# An antibody Fv against a Burkholderia mallei nuclease

The Fv covered a surface of the putative pre-16S rRNA nuclease of Burkholderia mallei where a helix runs through a short loop into a strand. This patch offered exposed hydrophobic side chains, several asparagines and a charged rim.

Target sequence: MSAALSRDATLLAFDYGEKRIGVAVGNLLTRTARALVIVRNLNREHRFKAVGELIAEWKPDALVVGLPLHPDGAPHEMTQRAMRFGNQLNGRFNLPVSWVDERYSSVEARAGLRARGDAADRVDAEAARVILQQYLDGLPDHHEFN

Starting Fv: VH: QVQLQESGPGLVKPSETLSLTCTVSGFSISDHGWHWVRQAPGKGLEWLGVIFARERAFYNTPFTSRLTISVDTSKNQFSLKLSSVTAADTAVYYCARIENALVDHWGQGTLVTVSS VL: EIVLTQSPDFQSVTPKEKVTITCRASQSVLMILHWYQQKPDQSPKLLIKHASTLESGIPSRFSGSGSGTDFTLTINSLEAEDAATYYCQQTVQVPYTFGQGTKLEIK

All structures and outcomes here were computed, with a model's score standing in for any measurement of binding. Binder residues carry HC or LC for the heavy or light chain, and unprefixed residues are the target's. Numbering is sequential along each chain. Each step modified the template, meaning the best design so far.

## The heavy chain at the Asn94 loop

The first step changed HC phenylalanine 52 to isoleucine and was computed to be strongly unfavorable. In CDR-H2, the ring had rested against Asn94, Leu95 and Pro96, whereas the variant could not be placed reliably. Hydrophobicity alone was apparently insufficient, and a branched side chain may have been a poor substitute for a flat ring.

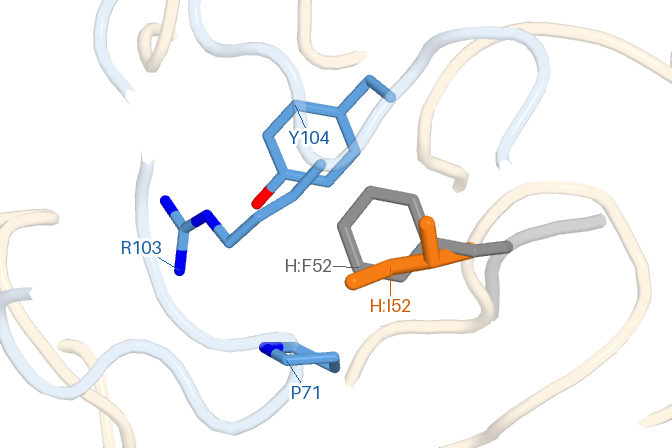
HC phenylalanine 52 to isoleucine, with the old side chain gray, the new one orange, and target Pro71, Arg103 and Tyr104 blue. Here and below, any dashes link polar atoms that lie close in one sampled model; the text follows the consensus of the predictions, so the two can differ.

Next came HC histidine 32 to serine, HC phenylalanine 52 to lysine, HC phenylalanine 58 to leucine and LC threonine 91 to isoleucine. The combination was inferior by the score and had no dependable pose. Both phenylalanines had touched Pro96, so losing that aromatic cover was a plausible cause, though the four effects could not be separated.

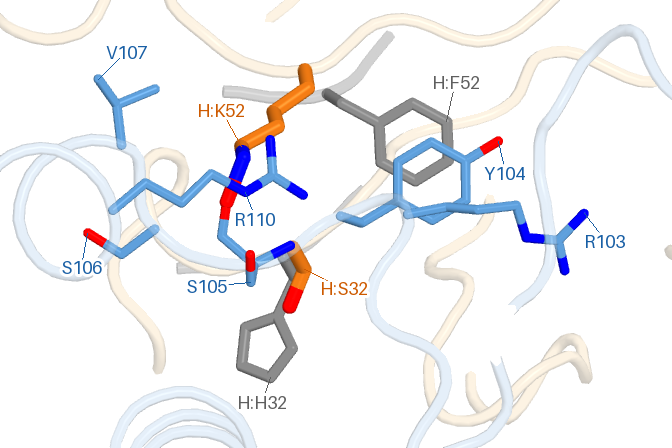
HC phenylalanine 52 to lysine and HC histidine 32 to serine, with target Arg103 through Val107 and Arg110.

## CDR-H3, CDR-L1 and the Trp99 strand

Still on the starting Fv, a step combined HC isoleucine 98 to methionine, HC alanine 101 to glycine, LC leucine 30 to isoleucine and LC glutamine 93 to arginine. It was far superior by the score and became the template.

LC Ile30 kept the leucine's contacts with Leu67, Trp99 and Asp101 and added Val100. LC Arg93 reached Tyr135, where glutamine had only grazed Ser98. Neither new HC residue held a steady contact, but neighboring HC Asn100 gained hydrogen bonds to Asn90 and the Val97 backbone, while CDR-H1 lost bonds to Asn94. Better strand packing and a more pliable CDR-H3 may both have contributed.

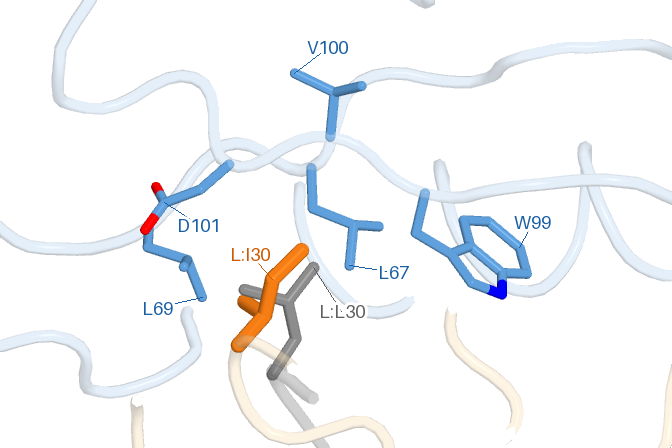
LC leucine 30 to isoleucine, with target Leu67, Leu69, Trp99, Val100 and Asp101.

Pairing HC tyrosine 59 to valine with HC asparagine 100 to tryptophan was computed to be highly unfavorable. The tyrosine had lain against Ala3, and the asparagine had bonded to Asn90 and Val97. No credible pose remained, perhaps because an indole could not fit where the small amide had sat.

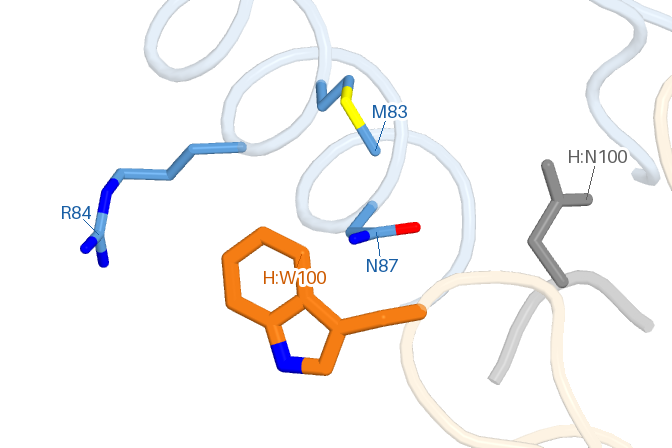
HC asparagine 100 to tryptophan, with target Met83, Arg84 and Asn87.

## The heavy-chain loops and their supports

A single substitution, HC tryptophan 34 to leucine, was superior by the score and was carried forward. Neither residue touched the target consistently, but the Fv shifted. The backbones of HC Ser30, HC His32 and HC Gly33 gained hydrogen bonds to Asn94, while HC Asn100 gave up its recently acquired bonds. The benefit was presumably indirect, with the smaller residue letting CDR-H1 settle differently.

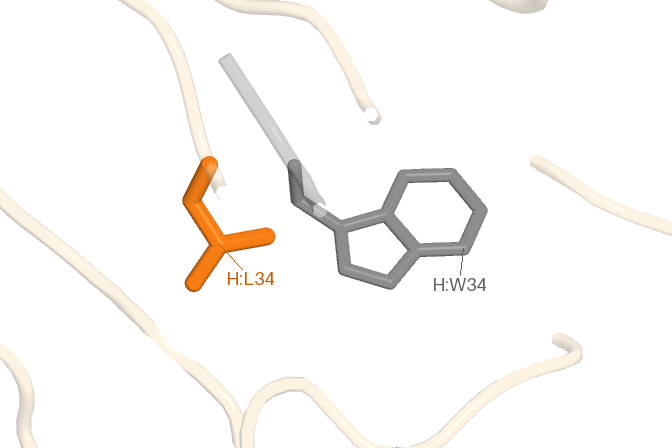
HC tryptophan 34 to leucine, with no target residue near enough to draw.

The next step, HC phenylalanine 58 to tyrosine with HC asparagine 100 to glutamate, was computed to be unfavorable. Tyrosine kept Pro96, exchanged Leu5 for Ala4 and Phe145, and bonded to the Asp61 backbone. Glutamate only brushed Asn87, against which asparagine had packed, and HC Arg54 lost its hold on Lys59. The new contacts apparently did not repay these losses.

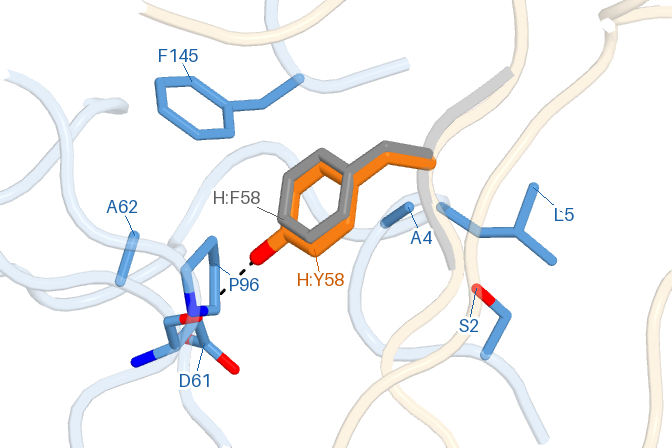
HC phenylalanine 58 to tyrosine, with target Ala4, Leu5, Asp61, Pro96 and Phe145.

Changing HC serine 30 to tryptophan and HC methionine 98 to leucine gave a design far inferior by the score. Its placement was uncertain. Serine had bonded to Asn94 through its backbone, while methionine had scarcely reached Asn90. Added bulk may have disturbed CDR-H1, although the leucine could not be excluded as a cause.

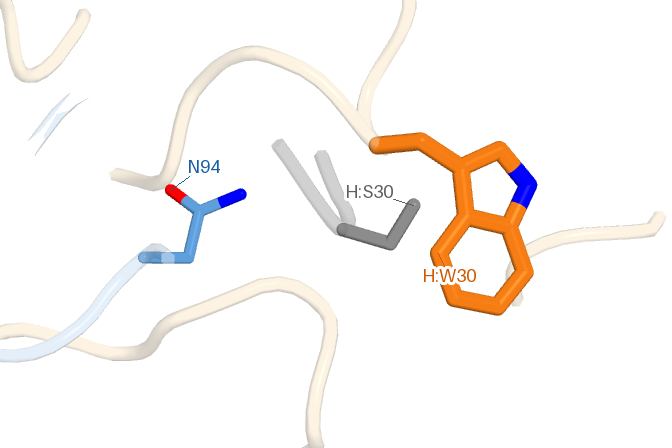
HC serine 30 to tryptophan, with target Asn94.

## The helix around Met83 and Asn87

HC alanine 57 to threonine, together with LC methionine 31 to leucine, was computed to be slightly favorable, and both entered the template. HC position 57 remained marginal to the interface, while LC Leu31 kept Pro75 and Met83 but lost Thr79. The small gain may have arisen elsewhere: LC His50 bonded to Asn87, HC Arg56 bonded to the Lys59 backbone, and HC Met98 settled against Asn90.

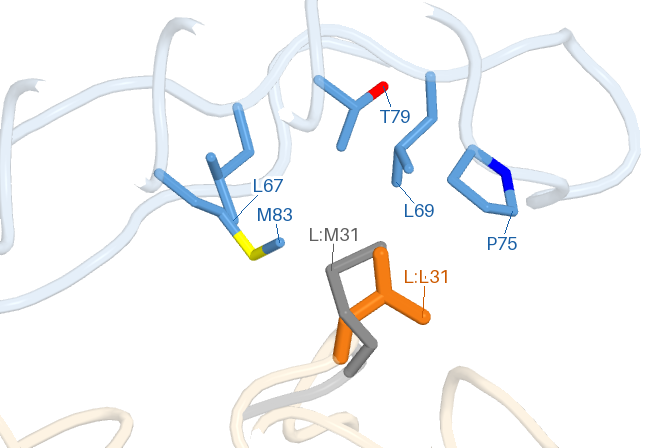
LC methionine 31 to leucine, with target Pro75, Thr79 and Met83.

The following step made four substitutions: HC histidine 32 to glutamine, HC phenylalanine 58 to glutamate, HC glycine 101 to serine and LC histidine 50 to lysine. By the score it was markedly inferior, and no trustworthy pose emerged. The old residues had engaged Asn94, Leu5 and Pro96, Asn90, and Met83 and Asn87, respectively. Placing charges against nonpolar Pro96 and Met83 was one likely cost.

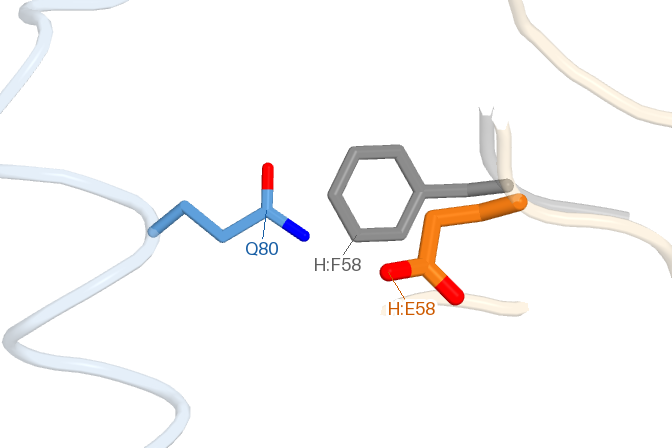
HC phenylalanine 58 to glutamate, with target Gln80.

On its own, HC asparagine 100 to glutamine was computed to be about neutral, so the template stood. The longer amide still lay against Asn87, and its backbone bonded to Asn90. That gain may have been offset as HC Met98 lost its packing on Asn90 and LC Ile30 lost Leu69.

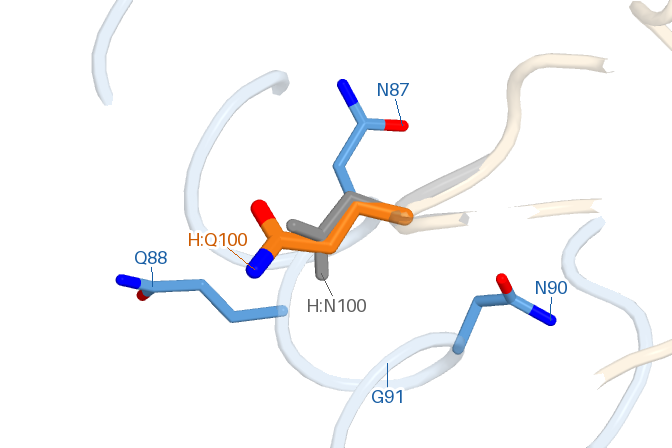
HC asparagine 100 to glutamine, with target Asn87, Gln88, Asn90 and Gly91.

## The hydrophobic patches under both chains

HC phenylalanine 58 to leucine was then combined with LC isoleucine 32 to tyrosine, LC threonine 91 to phenylalanine and LC proline 95 to asparagine. The result was far inferior by the score. Contacts explained this poorly, since packing at these positions persisted and tyrosine even added bonds to Asn87 and the Met83 backbone. The LC His50 bond to Asn87 and HC Arg56 bond to Lys59 did disappear, and removing the proline may have loosened CDR-L3.

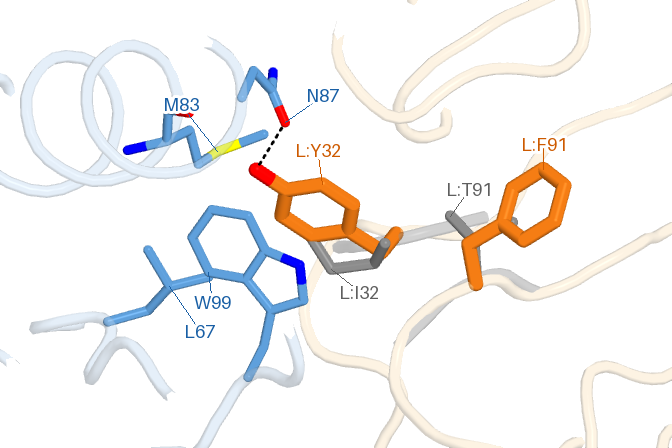
LC isoleucine 32 to tyrosine and LC threonine 91 to phenylalanine, with target Leu67, Met83, Asn87 and Trp99.

Another step joined HC isoleucine 29 to valine, HC asparagine 100 to glutamate, LC leucine 31 to phenylalanine and LC valine 94 to leucine. The score was essentially unchanged, and none was kept. LC Phe31 traded Pro75 for Leu67, Leu69 and Thr79, LC Leu94 reached Pro96, and this time glutamate maintained the Asn87 contact. Losses nearby, including LC Ile32 against Met83, suggested that packing had merely been redistributed.

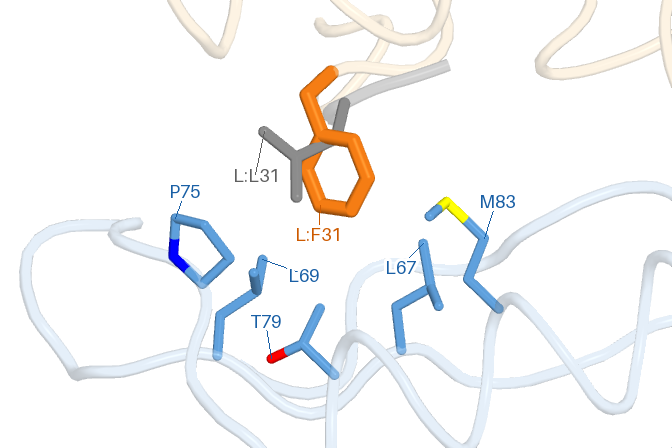
LC leucine 31 to phenylalanine, with target Leu67, Leu69, Pro75, Thr79 and Met83.

Together, HC histidine 32 to tyrosine, HC phenylalanine 52 to methionine, LC isoleucine 32 to leucine and LC valine 94 to methionine were computed to be strongly unfavorable. In a shifted pose, HC Met52 kept Leu95 and Pro96 but not Asn94, which also lost its bonds to HC positions 32 and 53. LC Leu32 retained Trp99 but released Leu67 and Met83. Both chains thus seemed less well seated.

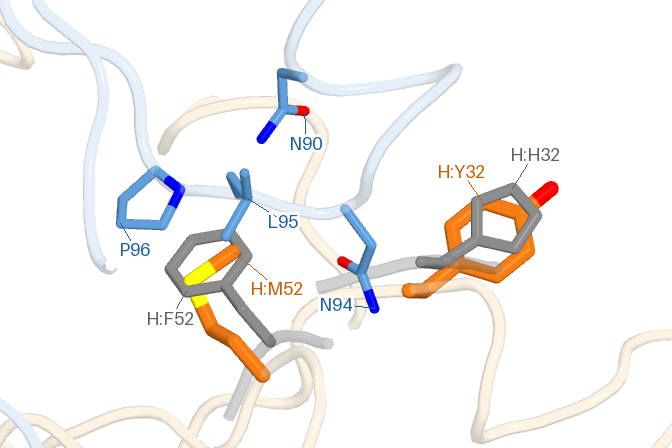
HC phenylalanine 52 to methionine and HC histidine 32 to tyrosine, with target Asn90, Asn94, Leu95 and Pro96.

A step comprising HC phenylalanine 52 to leucine, HC arginine 56 to aspartate, LC leucine 31 to tyrosine and LC valine 94 to tyrosine was greatly inferior by the score. The Fv could not be positioned with confidence. Arginine had formed a salt bridge with Asp61 and bonded to the Lys59 and Pro60 backbones. Aspartate would be expected to repel that site, possibly compounding the loss of the HC Phe52 ring.

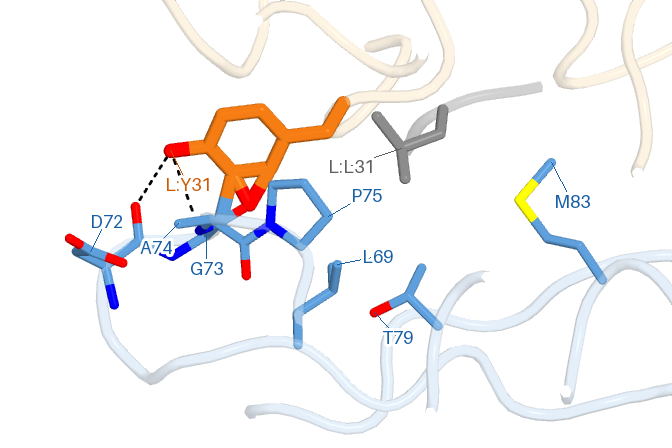
LC leucine 31 to tyrosine, with target Leu69, Pro75, Thr79 and Met83.

## The interface as a whole

The best design was the template from the eighth step, far superior to the start by the score and with a confidently predicted interface. It carried HC Leu34, HC Thr57, HC Met98 and HC Gly101, plus LC Ile30, LC Leu31 and LC Arg93.

Final Fv: VH: QVQLQESGPGLVKPSETLSLTCTVSGFSISDHGLHWVRQAPGKGLEWLGVIFARERTFYNTPFTSRLTISVDTSKNQFSLKLSSVTAADTAVYYCARMENGLVDHWGQGTLVTVSS VL: EIVLTQSPDFQSVTPKEKVTITCRASQSVILILHWYQQKPDQSPKLLIKHASTLESGIPSRFSGSGSGTDFTLTINSLEAEDAATYYCQQTVRVPYTFGQGTKLEIK

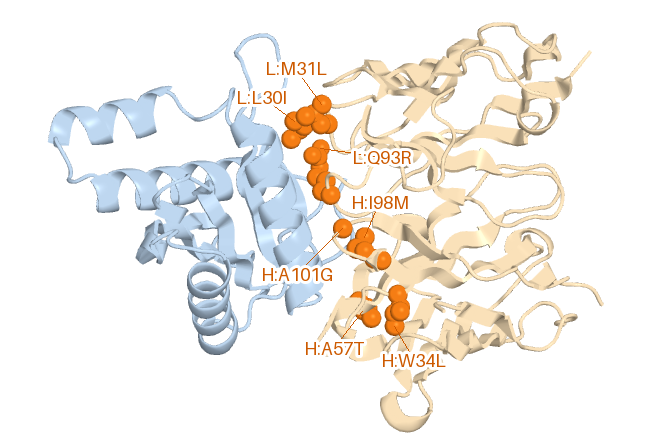
The final complex, with the target pale blue, the binder pale orange and side chains differing from the start as orange spheres.

On the heavy chain, the predictions favored phenylalanines at positions 52 and 58 around Pro96, arginine at 56 facing Asp61, and a CDR-H1 backbone able to reach Asn94, helped by leucine at 34. HC position 100 accepted either amide beside Asn87. On the light chain, they favored aliphatic residues at 30 to 32 over Leu67, Met83 and Trp99, with some room for phenylalanine at 31. LC His50 lay on the helix, and the LC Val92 backbone paired with Trp99.

The clearest thing to avoid was replacing HC Phe52, as every design that did so was computed to be unfavorable. Evidence from combined substitutions also argued against replacing HC Phe58 or LC Ile32, putting tryptophan at HC position 30 or 100, and reversing the charge of HC Arg56.